# Fitting a nanobody to an S4 domain protein

How does a binder cover a surface that mixes positive charge with oily patches? This site, on an RNA-binding S4 domain-containing protein from Hyphomicrobiales, sets arginines and small polar side chains beside valine-rich strands. Burying nonpolar atoms is generally favorable, but polar groups need new partners when they lose their water. Every structure and outcome here is computed, not measured.

The target sequence: MPGTAPPPAGPEPARQRLDKWLWFTRVVKTRSLAARLVTEGHVRVNSVRVETAAKAVKPGDVVTVALERHVRVLKVLSSGERRGPAPEARTLYEDLAPRPAATPGDDAGEGPDDEAEADGTED

The starting nanobody: QVQLVESGGGLVQAGGSLRLSCAASGATYSVELTTWFRQAPGKEREFVAAVYADDGETTYLPSVKGRFTISRDNAKNTVYLQMSSLKPEDTAVYYCGGLYRDLSGSGEYDFYWGQGTQVTVSS

Structure prediction before any mutation:
């Protein structure tokens, strides 16, 4: 049941580059920061350090991110299609390490984007 | 289920030291990552330190790096946070948390928190 992926009906968008996923989830503000965190060894997938930003993640993977001021532990629920507003970004993951009385904004990103509404049209 | 119990908090003068302990119980899980977080009154919760069980690698909040040391005693299933050169701004409730993998065959990850231990640093 858990850990067994059913066959999808169409193309497989379930896998997504780690750097893009970290950006879409609002774990970080920019895609280049996401890539740098990965290449500098600050990200693990299923407890294994990943240093390749293009490494694919898929639903069920657990991503651990050591950020400058905190560590995030996120279970991947789906790929993203864009960097949407924080409520949309939160649908992409389950936060396994929520802090007591979580503070909005900290979980979805490290602050507002340049224009969160505009991010819905990038790429 | 995993239960985490912190201990070792208390009142200490600035410049002093404390060692916090996080003892885990739960026979059907393996630890993947142990963390310490803290929350001061009126402040955001913040990450303090983490240690990975597989290779012992550590990550620290920059403001505590060099002053705090996280370590693990596998035989006692206990993680320590040795705090030195304490400052009034270190005053907070300290929480341990841990990412655990279910050994019963499912392989699922879950995150558990302790109840917290108060650290007060007087100037």
């Amino acid at each position: 049941m858990p850990g067994t992926a059913p066959p999808p009906a169409g193309p497989e968008p379930a896998r997504q580059r780690l750097d893009k996923w970290l950006w879409f989830t609002r774990v970080v503000k920019t895609r280049s920061l996401a890539a740098r965190l990965v290449t500098e060894g600050h990200v693990r997938v299923n407890s294994v350090r990943v240093e390749t930003a293009a490494k694919a993640v898929k639903p069920g993977d657990v991503v651990t991110v050591a950020l400058e001021r905190h560590v995030r532990v996120l279970k991947v629920l789906s790929s993203g299609e864009r960097r949407g507003p924080a409520p949309e970004a939160r649908t992409l993951y389950e936060d396994l390490a929520p802090r007591p009385a979580a503070t909005p904004g900290d979980d979805a990103g490290e602050g507002p984007d340049d224009e969160a509404e505009a991010d819905g049209t990038e790429d | 289920q995993v239960q985490l119990v912190e201990s070792g908090g208390g009142l200490v003068q600035a410049g002093g030291s404390l060692r916090l302990s996080c003892a885990a119980s739960g026979a059907t899980y393996s630890v993947e990552l142990t963390t310490w977080f803290r929350q001061a009154p009126g402040k955001e919760r913040e990450f303090v330190a983490a240690v990975y069980a597989d290779d012992g690698e550590t990550t620290y909040l920059p403001s505590v790096k060099g002053r705090f040391t996280i370590s693990r005693d596998n035989a006692k299933n206990t993680v320590y946070l040795q705090m030195s050169s304490l400052k009034p701004e270190d005053t907070a409730v300290y929480y341990c948390g841990g990412l655990y993998r279910d050994l019963s065959g499912s392989g699922e990850y879950d995150f558990y928190w302790g109840q917290g231990t108060q650290v007060t640093v007087s100037s």

Residues are numbered sequentially along each chain, without an antibody numbering scheme. CDR1, CDR2 and CDR3 are the binder's variable loops. Each variant is compared with the baseline, the best design so far, and only improvements carry forward.

1. Y52E replaces a CDR2 tyrosine that rests against the target's Arg44 and Thr64. Modeling suggests that the binder retains its affinity. Glu52 gives up Thr64 but forms a salt bridge with Arg44, and new contacts appear with target Val71 and Pro98. The changes may simply cancel, and Tyr52 stays.

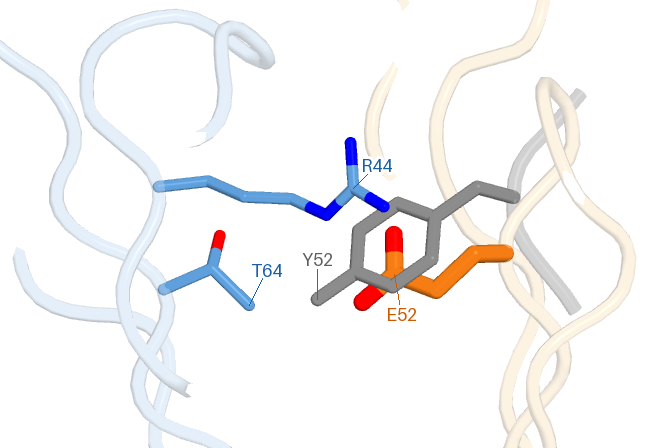
Y52E beside target Arg44 and Thr64, with the old side chain gray, the new one orange and target residues blue. Dashes in these pictures mark polar contacts in a single prediction; the text goes by what most predictions agree on, which may be fewer bonds.

2. D54H changes a CDR2 aspartate that forms a salt bridge with target Arg44. Per the model, it probably leaves recognition intact. His54 leans on target Val48 instead, which may offset the lost charge pair.

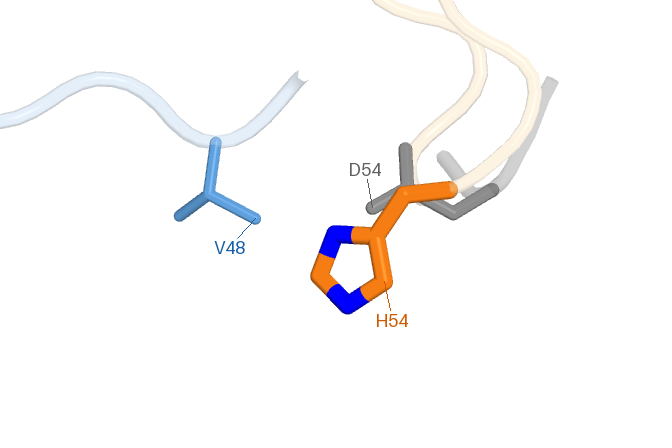
D54H near target Val48, with the old binder laid onto the new pose.

3. F111I alters CDR3, where phenylalanine lies against target Val73, Leu96 and Ala97. My read of the prediction: probably a loss in affinity. Ile111 keeps only Leu96. The smaller side chain seems unable to span the patch, and a new hydrogen bond from binder Tyr109 to target Ser47 does not compensate.

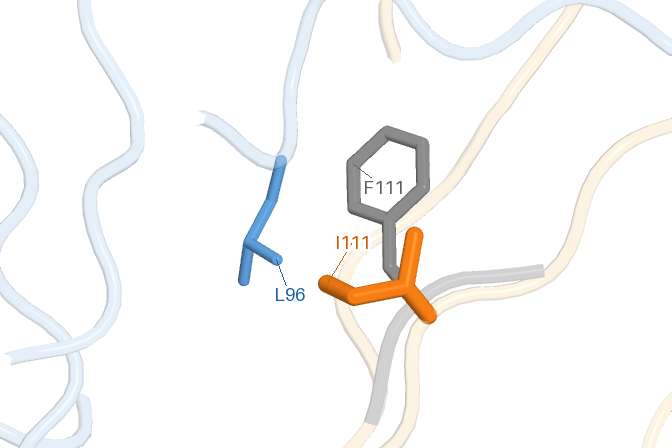
F111I near target Leu96, with the old binder laid onto the new pose.

4. L99F puts a ring in place of a CDR3 leucine that touches target Val73. After this mutation, the binder is predicted to bind more loosely. The ring may be too bulky, but the modeled arrangement is too uncertain for contacts to explain the result.

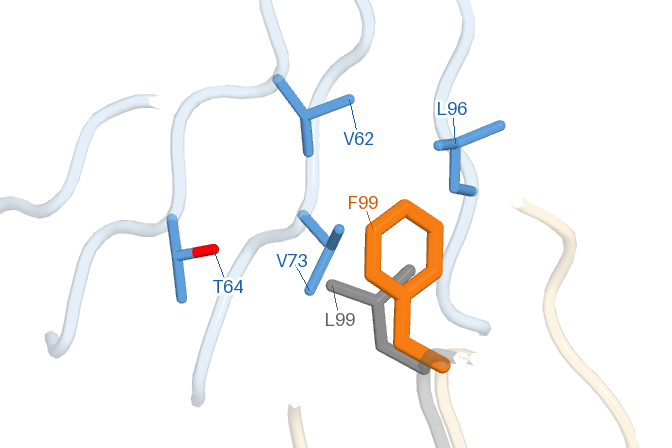
L99F among target Val62, Thr64, Val73 and Leu96.

5. D54Q swaps the aspartate paired with target Arg44 for a longer, neutral amide. Predicted engagement of the target strengthens. Gln54 hydrogen-bonds to Arg44, perhaps keeping a polar partner at a lower cost in shed water. D54Q enters the baseline.

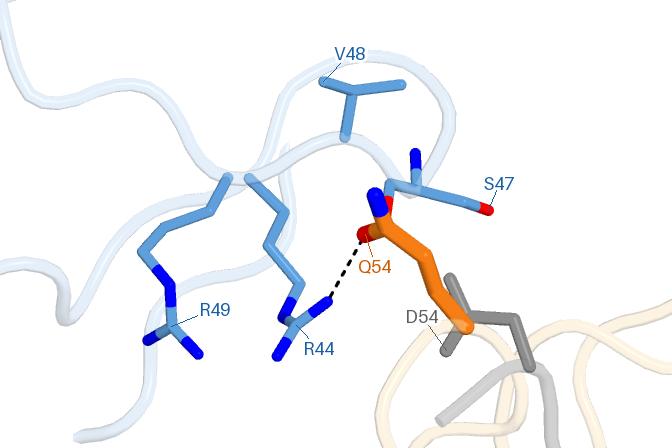
D54Q with target Arg44, Ser47, Val48 and Arg49.

6. D55Q makes the same swap next door in CDR2, where aspartate forms salt bridges with target Arg44 and Arg49. The result is a predicted affinity loss. Gln55 finds no lasting contact with the target, suggesting that charge is what holds this position against the arginines.

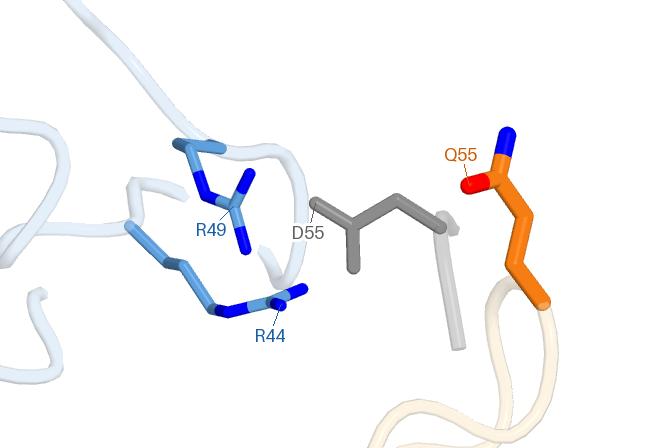
D55Q with target Arg44 and Arg49.

7. Y52L removes the CDR2 ring that lies on target Arg44 and Thr64. Modeling suggests that affinity holds about steady. Leu52 touches the same residues, while contacts elsewhere come and go, mostly in and around CDR3. The ring appears dispensable, but without a gain the baseline keeps it.

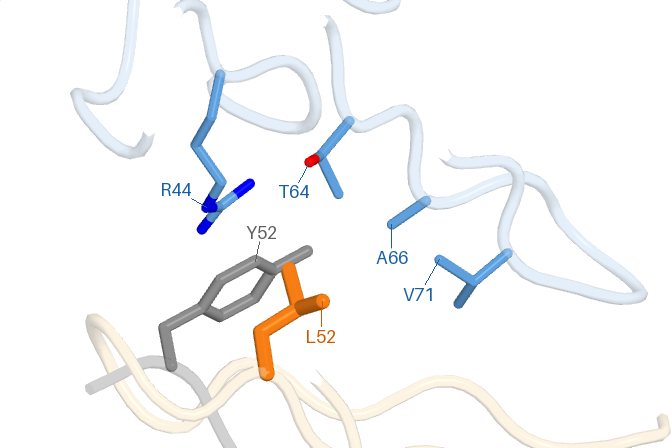
Y52L with target Arg44, Thr64, Ala66 and Val71.

8. Y109L replaces a CDR3 tyrosine nestled against target Asn46 and Val62. Per the model, it probably enhances recognition. Leu109 keeps those neighbors. Elsewhere, binder Arg101 gains a hydrogen bond to the backbone of target Asn46, binder Asp110 pairs with target Lys75, and binder Thr59 meets target Val71. A smaller side chain may let the loop settle closer. Y109L carries forward.

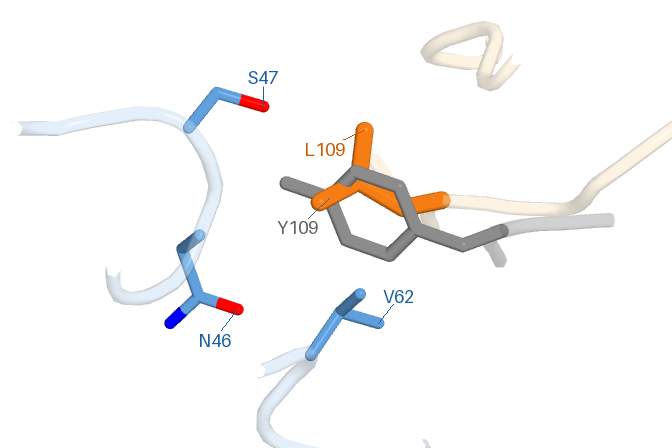
Y109L with target Asn46, Ser47 and Val62.

9. F111L substitutes leucine for the ring covering target Val73, Leu96 and Ala97. I read the prediction as a large loss in affinity. Leu111 holds Leu96 and Ala97 but misses Val73, and binder Leu99 parts from target Val62. Hydrophobic character alone seems insufficient without the ring's reach.

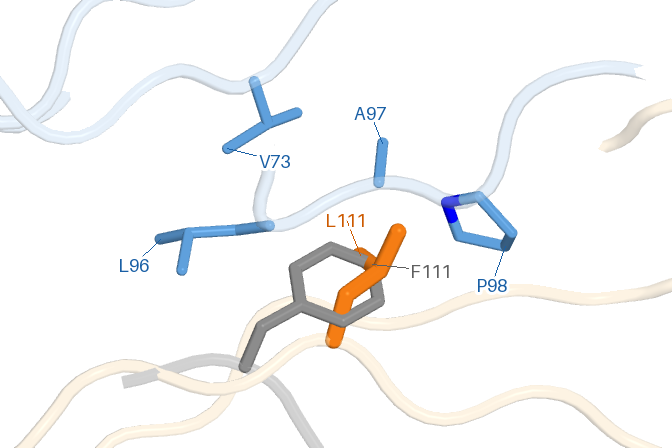
F111L with target Val73, Leu96, Ala97 and Pro98.

10. F111V puts a short, branched side chain where phenylalanine meets that same patch. The binder is now expected to bind far more loosely. Val111 reaches only target Leu96, and binder Asp110 loses its salt bridge with target Lys75. Poor coverage of the nonpolar surface is again the likely cause.

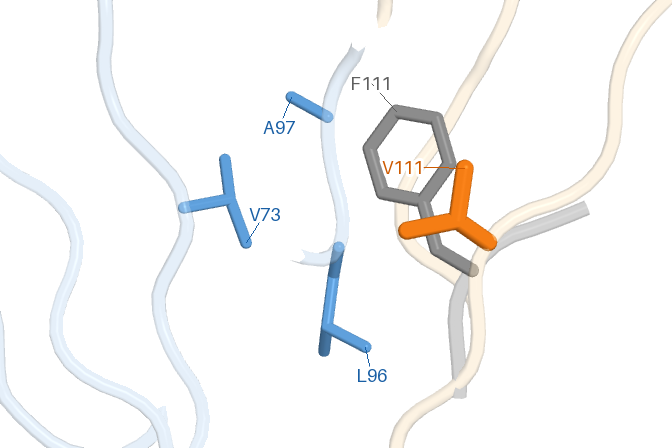
F111V with target Val73, Leu96 and Ala97.

11. E57R reverses the charge of a CDR2 glutamate that pairs with target Arg44 and Arg49. Modeled engagement wanes. Arg57 lies against Arg49, but brings positive charge close to both arginines, probably turning attraction into repulsion. Contacts with target Arg69, Val71 and Lys75 also drop away elsewhere.

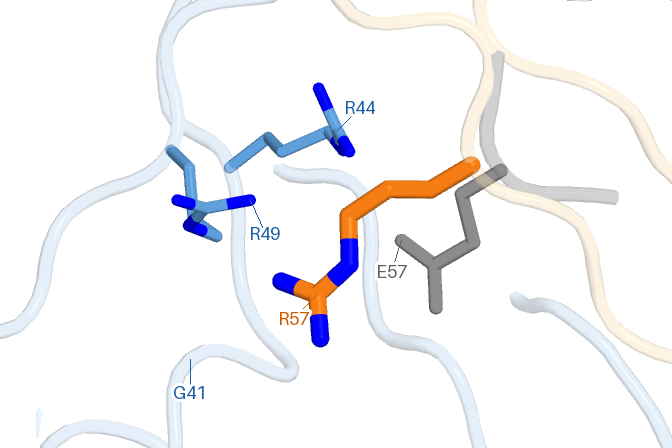
E57R with target Gly41, Arg44 and Arg49.

12. D55N neutralizes the aspartate bridging target Arg44 and Arg49 while nearly preserving its shape. The variant shows a large predicted affinity loss. Asn55 only grazes the arginines. Since glutamine also falls short here, the missing charge is a better explanation than side-chain length.

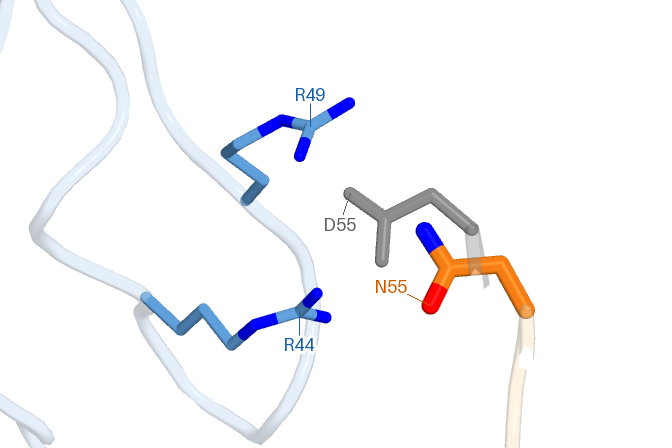
D55N with target Arg44 and Arg49.

13. L99I moves the branch point of the CDR3 leucine, which in this baseline touches target Val62 and Val73. Modeling suggests that the binder loses a great deal of affinity. Ile99 keeps only Val73, and binder Arg101 loses its hydrogen bond to target Asn46. Together with L99F, this points to a spot that is particular about shape.

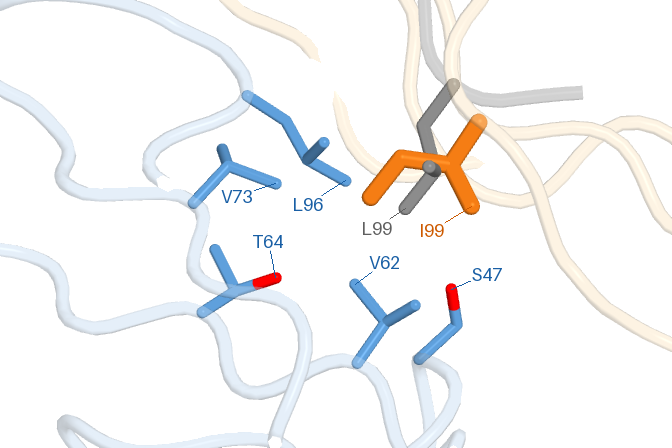
L99I with target Ser47, Val62, Thr64, Val73 and Leu96.

14. L33G removes a CDR1 side chain that just brushes target Thr64 and Val73. Per the model, it probably impairs recognition. Gly33 skims target Ser47, and binder Gln54 picks up target Val48, but binder Tyr52, Thr59 and Leu99 lose target Thr64, Val71 and Val73, respectively. Leu33 may brace its neighbors, or glycine may loosen the loop.

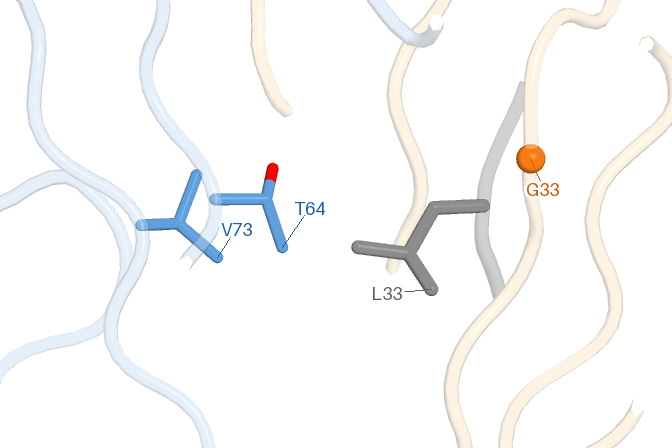
L33G with target Thr64 and Val73.

15. E32Q takes the charge off a CDR1 glutamate that now rests against target Ser47. My read of the model: probably a gain in affinity. Gln32 keeps that contact and hydrogen-bonds to the serine, which may suit a neutral partner better. Binder Gln54 also gains contact with target Val48 and a hydrogen bond to the backbone of target Arg49, while binder Arg45 reaches target Arg99. E32Q joins the baseline.

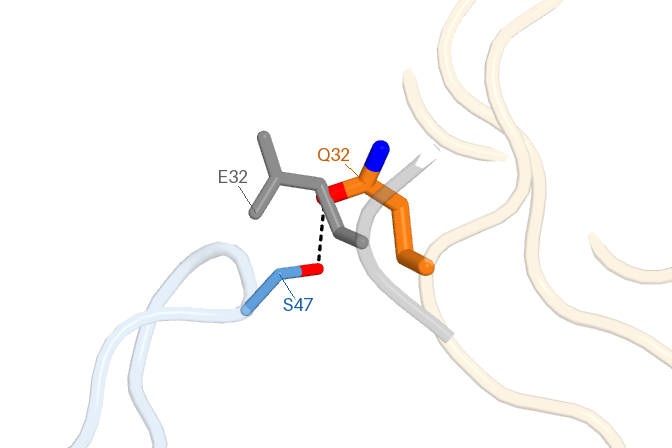
E32Q with target Ser47.

16. Q54N shortens the CDR2 glutamine that engages target Arg44, Val48 and the Arg49 backbone. After this mutation, computed binding is looser. Asn54 retains only the hydrogen bond to Arg44, and binder Arg45 leaves target Arg99. Glutamine's extra methylene probably supplies the reach to the target's neighboring loop.

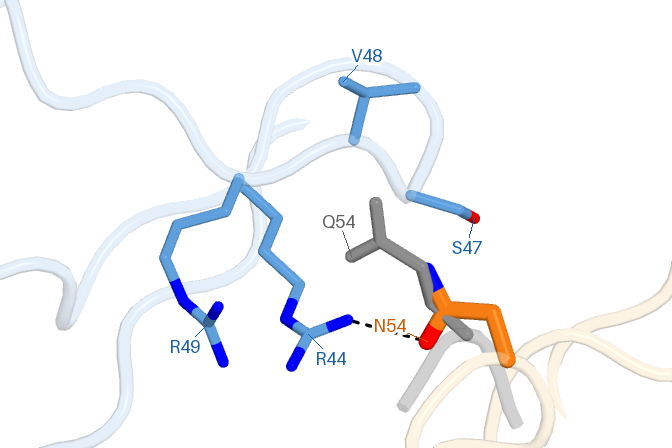
Q54N with target Arg44, Ser47, Val48 and Arg49.

17. F111N places a small polar amide where the CDR3 ring meets target Val73, Leu96 and Ala97. Predicted engagement falls sharply. Asn111 touches only Leu96, and binder Gln54 loses its hold on target Val48 and Arg49. Asparagine seems both too short and too polar for this patch.

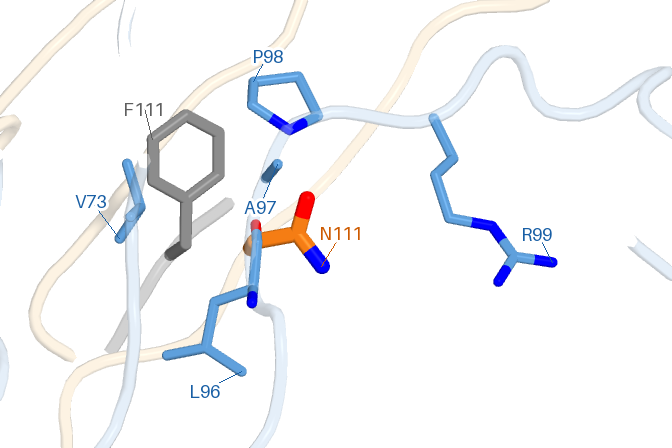
F111N with target Val73, Leu96, Ala97, Pro98 and Arg99.

The best design overall is E32Q/D54Q/Y109L. It is predicted to bind far better than the starting nanobody, and its interface is modeled with confidence.

Its sequence: QVQLVESGGGLVQAGGSLRLSCAASGATYSVQLTTWFRQAPGKEREFVAAVYAQDGETTYLPSVKGRFTISRDNAKNTVYLQMSSLKPEDTAVYYCGGLYRDLSGSGELDFYWGQGTQVTVSS

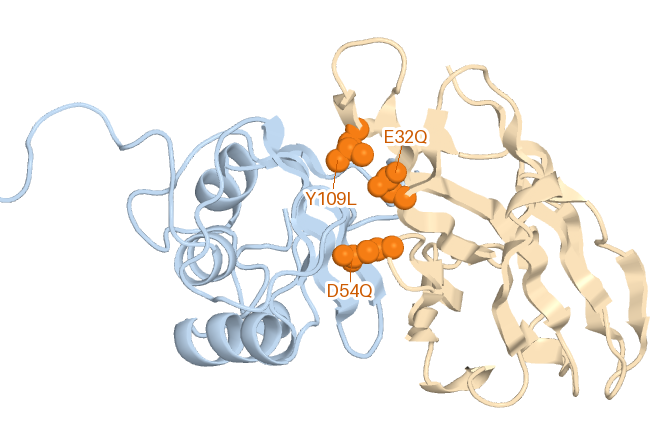
The final complex, with the target pale blue, the binder pale orange and the E32Q/D54Q/Y109L side chains as orange spheres.

So what does this target want? Opposite its Arg44 and Arg49, the predictions favor acidic side chains at binder positions 55 and 57. Position 54 does best with glutamine, apparently long enough to reach target Val48 and the Arg49 backbone while still bonding to Arg44. Glutamine is also preferred to glutamate at position 32, facing target Ser47. Position 52 is more forgiving, accepting tyrosine, glutamate or leucine about equally.

On the nonpolar surface, the predictions favor a close match in shape. Binder Phe111 spans target Val73, Leu96 and Ala97, and every replacement tried loses Val73. Binder Leu99 fits against target Val62 and Val73, and leucine outdoes tyrosine at position 109. The binder's framework adds Phe47 against target residues 69 to 71 and Trp113 against 97 to 99, though neither is tested by mutation.

The changes to avoid, by these predictions, are neutralizing binder Asp55, making position 57 positive, shortening Gln54, shrinking Phe111, enlarging or rebranching Leu99, and stripping away Leu33, which seems to matter despite its faint contact with the target.